# Substitutions in a minibinder against an NADPH-dependent FMN reductase

The binder covers a surface where a helix, strands and several loops meet on an NADPH-dependent FMN reductase from Lactobacillaceae. Hydrophobic side chains lie there alongside acidic and basic ones.

Target sequence: MNSSQNTNGETAKLAQKFFDGEPYQTYNLIDYHIDQLGQVTNQDQFTELALQLKKVDIIAIGTPIYWNDMTGSLKTWLDRHRLVSDIYRDKKTVILAQGSNPDNSEVFRSINHVFETFTNRFSMRYCGIVTPTKVANKNITTI

Starting minibinder, 67 residues: SRPLAFARALIDAIKNGKIKTIPELRRVIFLAKISLLEAGLREEAEELMEEDPELKKETAREIEREQ

Predicted structure:
């Protein structure tokens, strides 16, 4: 799920790199009408998106970092789950975060706190945050 | 942790040449990234994303040649 206003932007590029040829379906939040919690109208598409996400085992959530946090559209989508039944059980969730300073520890702590809380509420497996990196010459054998 | 043990097993399979097809190699790398992330090893998972494309291509050629 991509929360960026730019459907072909840097967040979408990070998703393509993360999946690296593994098949995936993209859902852009800008393509869905998601009303704020407590202001839901008959044009709302939250359930439509939730039914698509229910079909997959791994949910990658893409967000640019705005004001040291996730997008407002992503937060609005999260808030809509207040009264949602357990539709995400055992799904894995990873956050794909991009921005000019993606390694900011306070940003990571804030986003992780929100998604650890959310994934615990829905019995999901939280896989943390992925950012673009340019670390060269590292060797995976040191794991 | 169980995700870490699984990630190590997948990485060992890659390094020891136990992966026999290109689709299987792609799938194993993806599962290793996910398992590293679940184990809290973000930087290690990101390193798998940055691996040299020529090395991945050479591994894929070796698998095709063995077929």
């Amino acid at each position: 799920m991509n929360s960026s206003q730019n459907t072909n932007g840097e967040t979408a590029k990070l998703a393509q790199k993360f999946f690296d040829g593994e098949p995936y379906q993209t859902y852009n939040l800008i393509d869905y009408h998601i009303d704020q919690l407590g202001q839901v109208t008959n044009q709302d598409q939250f359930t439509e998106l939730a039914l698509q996400l229910k079909k997959v085992d791994i949910i990658a959530i893409g967000t640019p970092i705005y004001w040291n946090d996730m997008t407002g559209s992503l937060k609005t989508w999260l808030d809509r789950h207040r009264l949602v039944s357990d539709i995400y059980r055992d799904k894995k969730t990873v956050i794909l975060a991009q921005g000019s300073n993606p390694d900011n520890s306070e940003v990571f702590r804030s986003i992780n706190h929100v998604f650890e809380t959310f994934t615990n509420r829905f019995s999901m497996r939280y896989c943390g945050i992925v950012t673009p990196t340019k670390v060269a010459n590292k060797n995976i054998t040191t794991i | 942790s169980r995700p870490l043990a699984f990630a190590r097993a997948l990485i060992d399979a890659i390094k020891n040449g136990k992966i026999k097809t290109i689709p299987e190699l792609r799938r194993v790398i993806f599962l290793a990234k996910i398992s590293l992330l679940e184990a809290g090893l973000r930087e290690e998972a990101e390193e798998l994303m940055e691996e040299d494309p020529e090395l991945k291509k050479e591994t894929a050629r070796e698998i095709e040649r063995e077929q």

Every structure and binding effect described here is a computational prediction, not a measurement. Each step makes substitutions in the parent, the best design so far. The first parent is the starting design, which cannot be placed reliably on the target. Residues belong to the binder unless marked as the target's.

## Step 1

Is R42->G likely to improve, impair or maintain binding?

Result: It likely maintains predicted binding, and the parent is kept. G42, in helix 3, only grazes target V135. With no reliable model of the starting complex, there are no arginine contacts to compare.

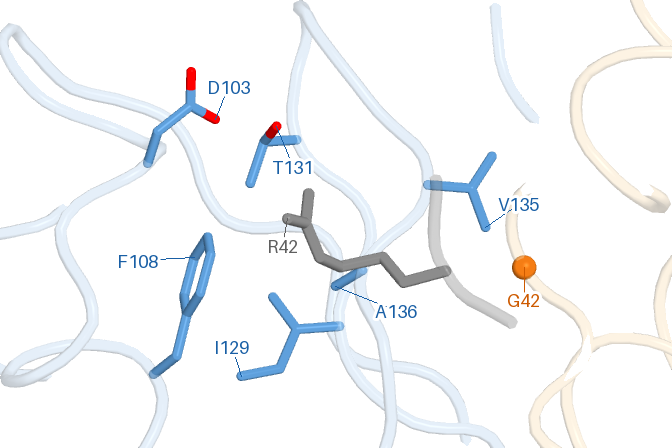
R42->G, with the old side chain gray, the new residue orange, and target residues including D103, F108 and V135 blue. Each close-up shows one of several predicted models, with close polar atoms joined by dashes; some don't hold up in repeat predictions, and the text doesn't count them.

## Step 2

Is the R26->Y/D52->A variant a stronger binder?

Result: Yes, it is predicted to be stronger, and it becomes the parent. Where placement was uncertain before, Y26 in helix 2 now rests against target G21, and A52 in helix 3 brushes target D20. Removing an aspartate near that acidic residue may relieve repulsion, though either substitution could be responsible.

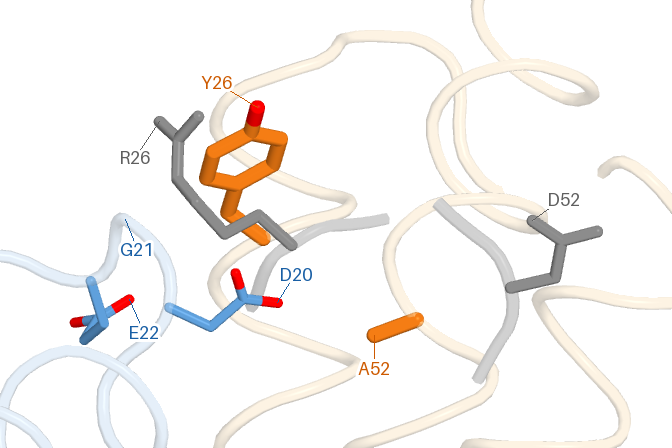
R26->Y/D52->A with target D20, G21 and E22.

## Step 3

Does K33->I/L48->A reduce binding to the target?

Result: Yes, it sharply reduces predicted binding. In the parent, K33 hydrogen-bonds to the backbone of target F18, and L48 lies against target I140. The variant has no dependable placement. Isoleucine's side chain cannot donate that bond and alanine has little reach, so either loss could matter.

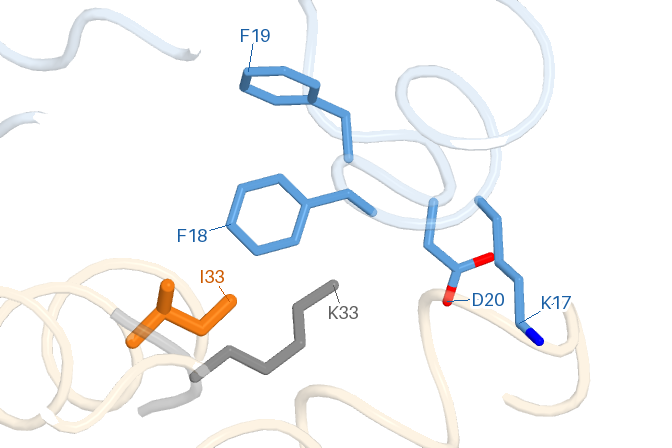
K33->I overlaid on the parent's pose, with target K17, F18, F19 and D20.

## Step 4

Does K33->W/L37->Y damage binding to the target?

Result: It does; modelled binding suffers badly, and the binder's position becomes uncertain. The parent's K33 bonds to the backbone of target F18, while L37 nestles among target F18, C127 and V130. Large aromatic rings may crowd this face of helix 2.

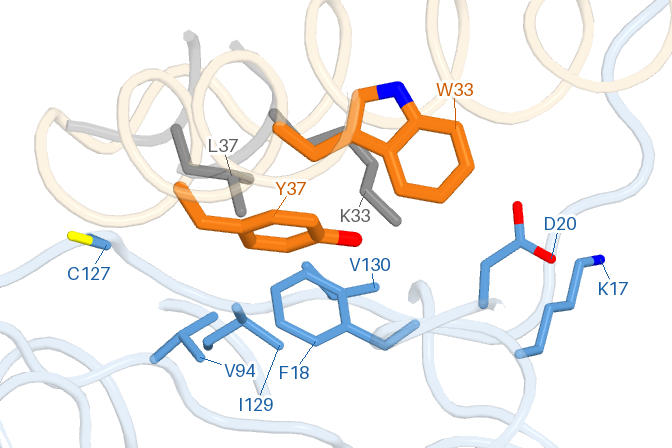
K33->W/L37->Y overlaid on the parent's pose, with target F18, C127 and V130.

## Step 5

Should L37->M improve, impair or maintain binding?

Result: It is expected to impair binding, so leucine stays. Methionine still meets target C127 and V130 but misses target F18, and L36 loses contact with target I143. A branched leucine seems to fill this hydrophobic patch better than a flexible, unbranched chain.

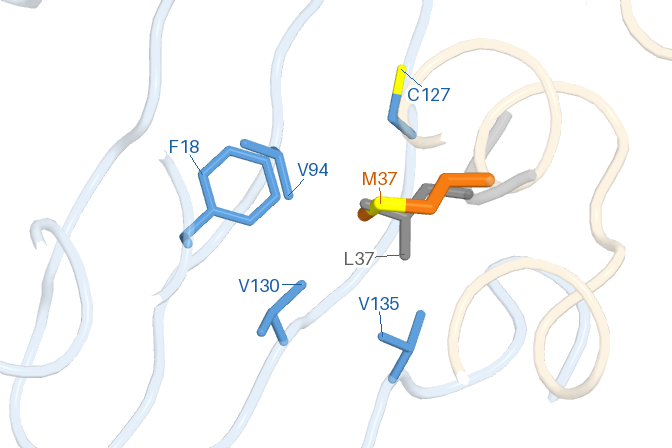
L37->M with target F18, C127 and V130.

## Step 6

Does the R27->P/E38->W/E46->I variant bind more strongly?

Result: No, it is predicted to be far weaker, with no reliable placement. In the parent, R27 forms a salt bridge with target E22, E38 pairs with target K92 and R125, and E46 hydrogen-bonds to the backbone of target T131. The new side chains cannot supply these interactions, and proline may also distort helix 2.

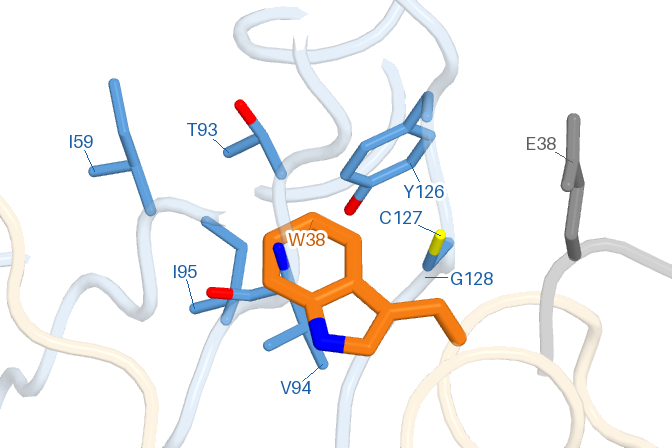
E38->W overlaid on the parent's pose, with target V94, Y126 and C127.

## Step 7

Does E51->M reduce binding?

Result: No, it increases predicted binding and is carried forward. Both side chains reach from helix 3 to target I140, and methionine is plausibly the better partner for that nonpolar residue. The gain comes even though K56 loses its hydrogen bond to the backbone of target D20.

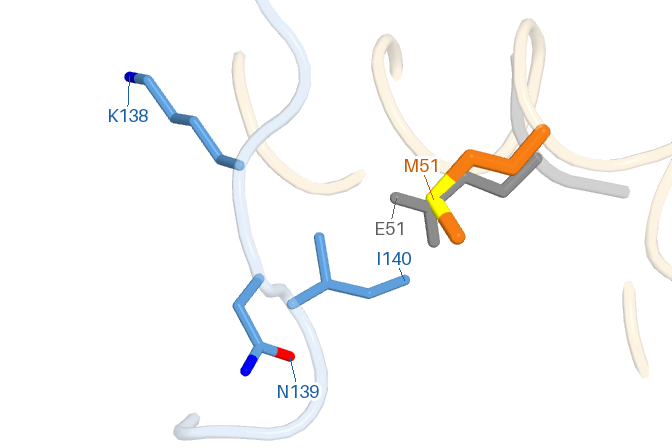
E51->M with target K138, N139 and I140.

## Step 8

Is L48->S damaging to binding?

Result: It is; computed binding falls steeply. L48 sits against target I140 in the parent, whereas the serine variant cannot be positioned with confidence. A small polar group probably removes hydrophobic support from helix 3, consistent with step 3, which also shortens this side chain.

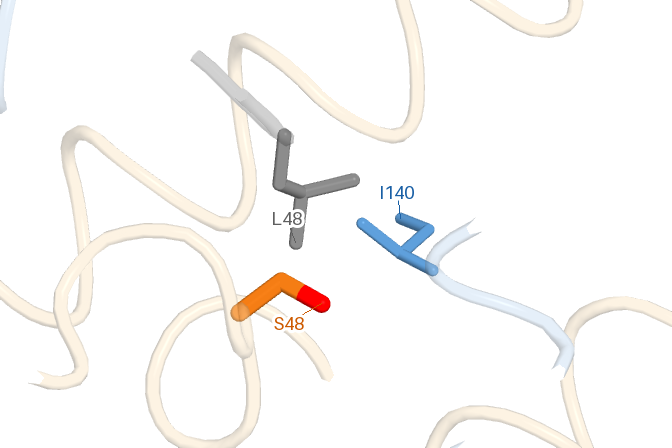
L48->S overlaid on the parent's pose, with target I140.

## Step 9

Is I29->V/M51->E likely to improve, impair or maintain binding?

Result: It likely impairs predicted binding, and by a lot. Unlike M51, which packs against target I140, E51 only skims target N137 through I140. L48 also loses target I140, although K56 regains its bond to target D20. Neither residue at position 29 keeps contact with the target, so valine might act through the binder's own packing. The substitutions' effects cannot be separated.

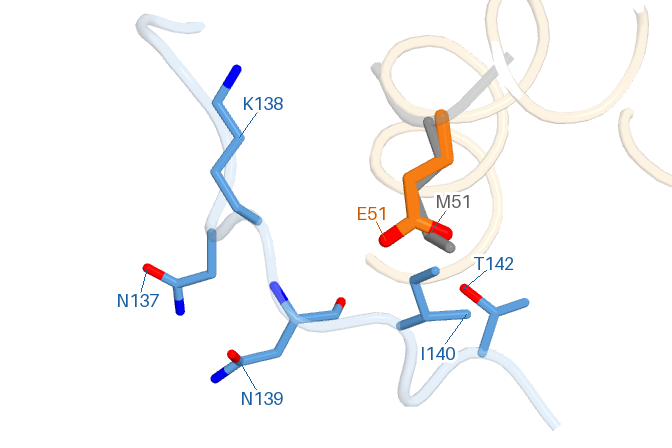
M51->E with target N137, K138, N139 and I140.

## Step 10

Is the E46->D variant a stronger binder?

Result: No, it is modelled as weaker. E46 bonds to the backbone of target T131 and touches target T133, while D46 holds no lasting contact. L48 loses target I140, and M49 loses target F18 and V130; new contacts from I11, K33 and K56 apparently do not compensate. The charge is unchanged, so shorter reach is a plausible cause.

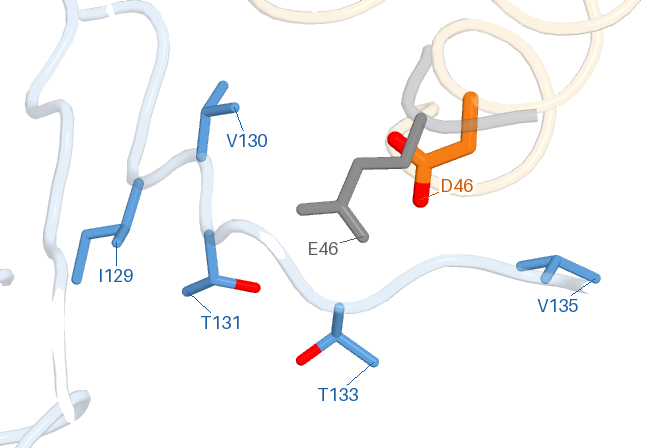
E46->D with target V130, T131 and T133.

## Step 11

Does Y26->N/M51->E/R61->E reduce binding to the target?

Result: No, predicted binding increases, and all three substitutions enter the parent. N26 touches target G21 as tyrosine does, E51 gives up methionine's contact with target I140, and position 61 has no stable target partner before or after. K56 recovers its bond to the backbone of target D20, while E46 loses its bond to target T131. These contacts do not clearly explain the gain, but methionine at 51 is evidently dispensable in this combination.

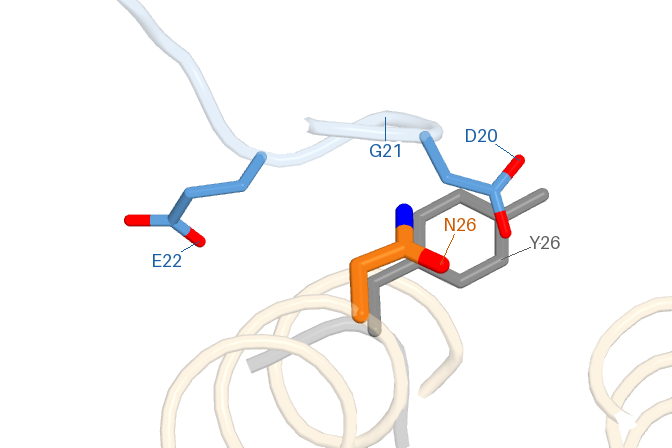
Y26->N with target D20, G21 and E22.

## Step 12

Does E38->Q/A52->K damage binding?

Result: It does; predicted binding suffers greatly, and no trustworthy placement remains. Glutamine keeps the shape of E38 but lacks the charge for its salt bridges with target K92 and R125. Lysine adds bulk where A52 lightly meets target D20. Lost charge pairing is a reasonable explanation, though the lysine may contribute.

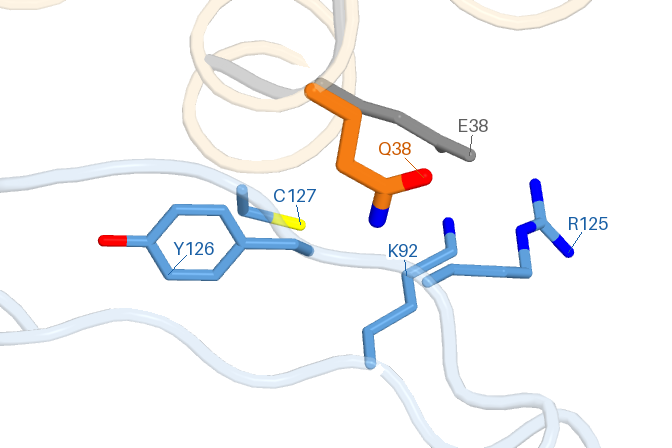
E38->Q overlaid on the parent's pose, with target K92, R125 and C127.

## Step 13

Should A39->G/R42->G improve, impair or maintain binding?

Result: It is expected to improve binding, and the variant becomes the parent. R42's salt bridge with target D103 and packing against target F108 give way to a hydrogen bond from the G42 backbone to target N137. Position 39 has no persistent target contact in either design.

The binder shifts: K33 gains packing against target F18, L37 reaches target V135, and the E38 backbone bonds to target K138, while M49 leaves target F18. The glycines may permit this new seating. Since R42->G alone changes little in step 1, any benefit from it seems to depend on G39 or the earlier substitutions.

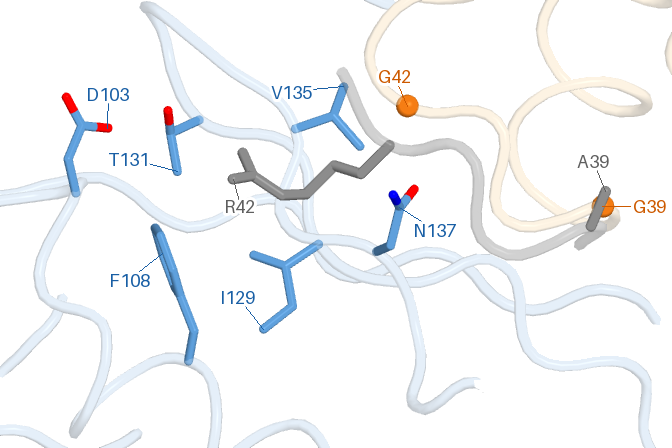
A39->G/R42->G with target D103, F108, V135 and N137.

## Step 14

Does L37->I make a stronger binder?

Result: No, the predicted binding is much weaker. Isoleucine keeps leucine's contacts with target F18, C127 and V135 but loses target V130. The two residues are the same size, so branching nearer the backbone probably spoils the fit. As in step 5, being hydrophobic appears insufficient.

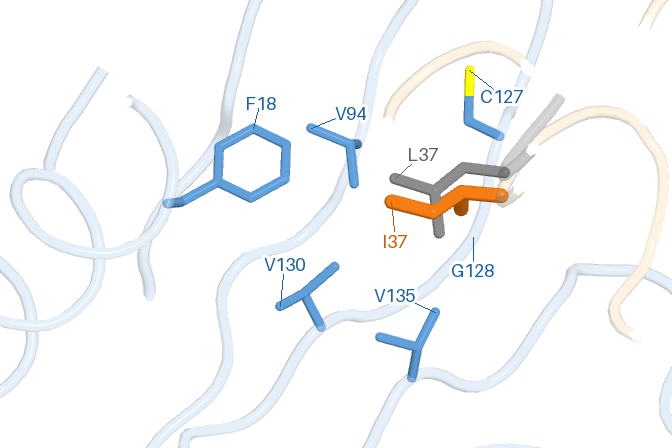
L37->I with target F18, C127, V130 and V135.

## Step 15

Does N26->L reduce binding to the target?

Result: Yes, it greatly reduces computed binding. Both residues lie against target G21, but the variant loses the bond from K56 to the backbone of target D20. This acidic loop may prefer a neighbour with a polar group, as asparagine and tyrosine have. The contacts do not explain so large a drop, since step 7 tolerates losing the same bond.

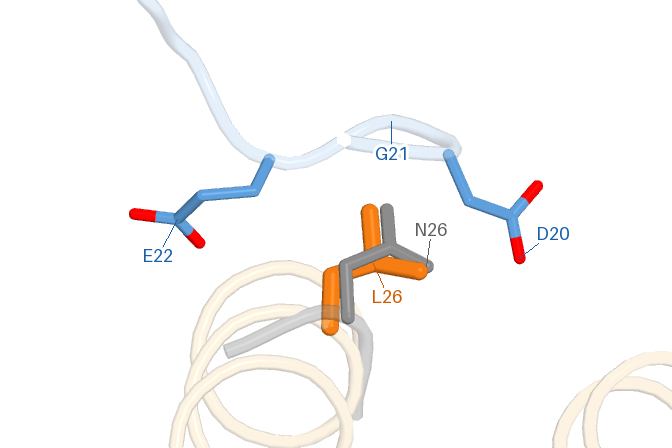
N26->L with target D20, G21 and E22.

## Step 16

Does I34->L/G42->D harm binding?

Result: It does; modelled binding suffers. L34 retains target F18 and I58 but loses isoleucine's contact with target K92. In place of glycine's backbone bond, D42 bonds to the backbone of target N137 and packs against target V135 and N137. M49 also gains target V135. The added contacts may be outweighed by a poorer fit at 34 or lost flexibility at 42.

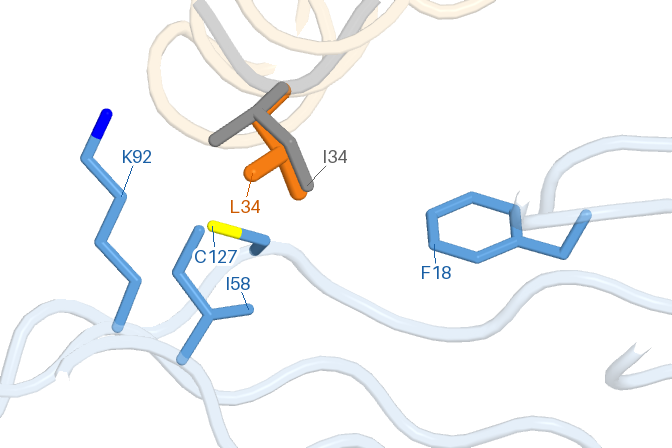
I34->L with target F18, I58 and K92.

## Step 17

Is E38->Y/G40->K/K56->Y likely to improve, impair or maintain binding?

Result: It likely impairs predicted binding severely, leaving the binder's placement unresolved. The tyrosines cannot reproduce the salt bridges from E38 to target K92 and R125, or from K56 to target D20. Lysine may also restrict the loop where the G40 backbone bonds to target N137. Any of these could contribute.

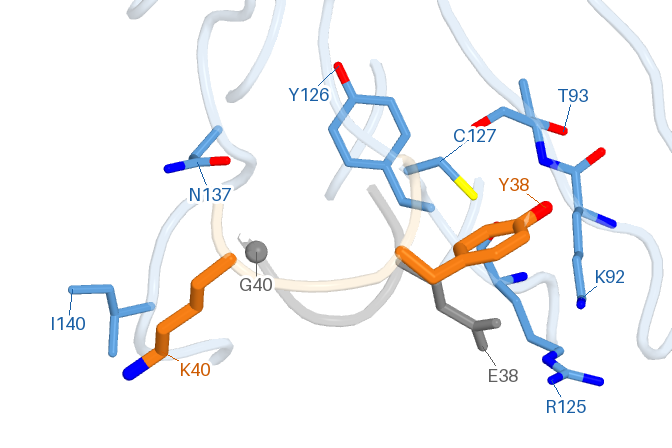
E38->Y/G40->K overlaid on the parent's pose, with target K92, R125 and N137.

## Step 18

Is the I34->F/G40->T/A52->K variant a stronger binder?

Result: No, it is predicted to be far weaker and has no convincing placement. Phenylalanine may be too large for the space I34 fills among target F18, I58 and K92. Threonine may strain the loop where G40 bonds to target N137, and lysine again replaces the small A52 beside target D20. No single cause is isolated.

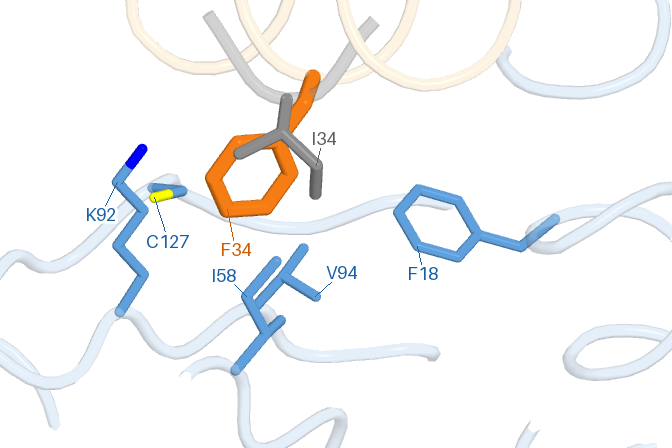
I34->F with target F18, I58 and K92.

## Step 19

Does F30->P/E38->A reduce binding?

Result: Yes, predicted binding drops sharply, and the complex cannot be modelled reliably. The parent's F30 spreads across target F18, F19, E22 and I58. Proline removes that ring and may bend helix 2, while alanine removes the charge that E38 presents to target K92 and R125. The parent is kept.

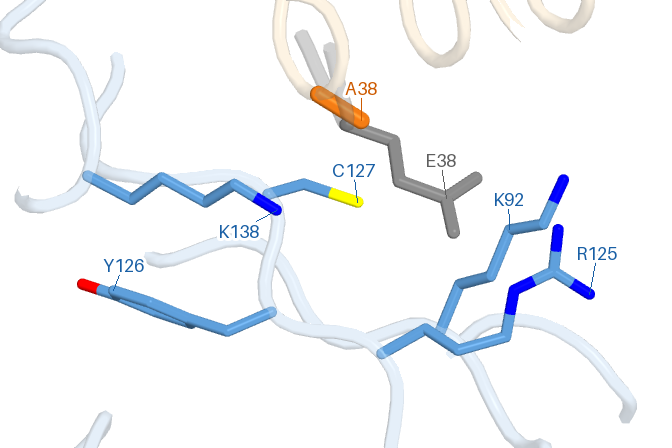
E38->A overlaid on the parent's pose, with target K92, R125 and K138.

## Which design ranks best?

The step 13 variant ranks best, with far better predicted binding than the start and a confidently modelled interface. Relative to the start, it carries R26->N/A39->G/R42->G/D52->A/R61->E.

Final sequence: SRPLAFARALIDAIKNGKIKTIPELNRVIFLAKISLLEGGLGEEAEELMEEAPELKKETAEEIEREQ

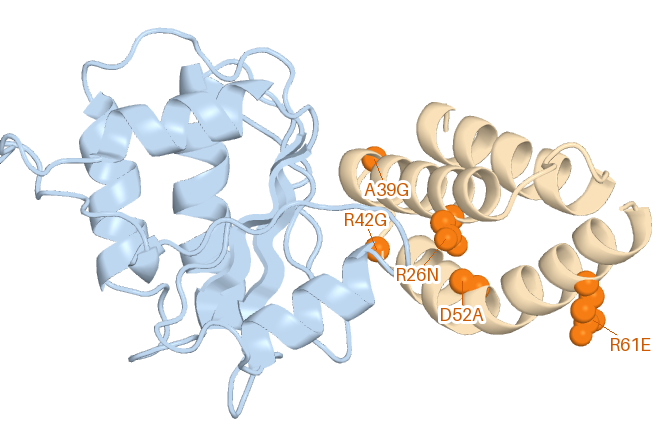
The final complex, with the target pale blue, the binder pale orange, and side chains that differ from the start as orange spheres.

## What does this target want from a binder?

The predictions favor a closely fitted hydrophobic face on helix 2, with F30, I34 and L37 gathered around target F18 and K33 bonding to its backbone. The evidence is clearest for leucine at 37, where methionine and isoleucine each fare worse.

Around that face, they favor complementary charges: E38 against target K92 and R125, R27 against target E22, and K56 against target D20. Every variant replacing E38 ranks far worse, although each carries other substitutions too. Single substitutions support asparagine over leucine at 26, glutamate over aspartate at 46, and leucine over serine at 48, though L48 is not among the final contacts.

Small residues accompany the gains: alanine at 52, and glycines at 39 and 42 flanking the loop. The backbones of G40 and G42 bond to target N137. On the evidence of combined substitutions, the predictions disfavor proline or additional aromatic rings at the centre of helix 2, larger residues at 40, and lysine at 52.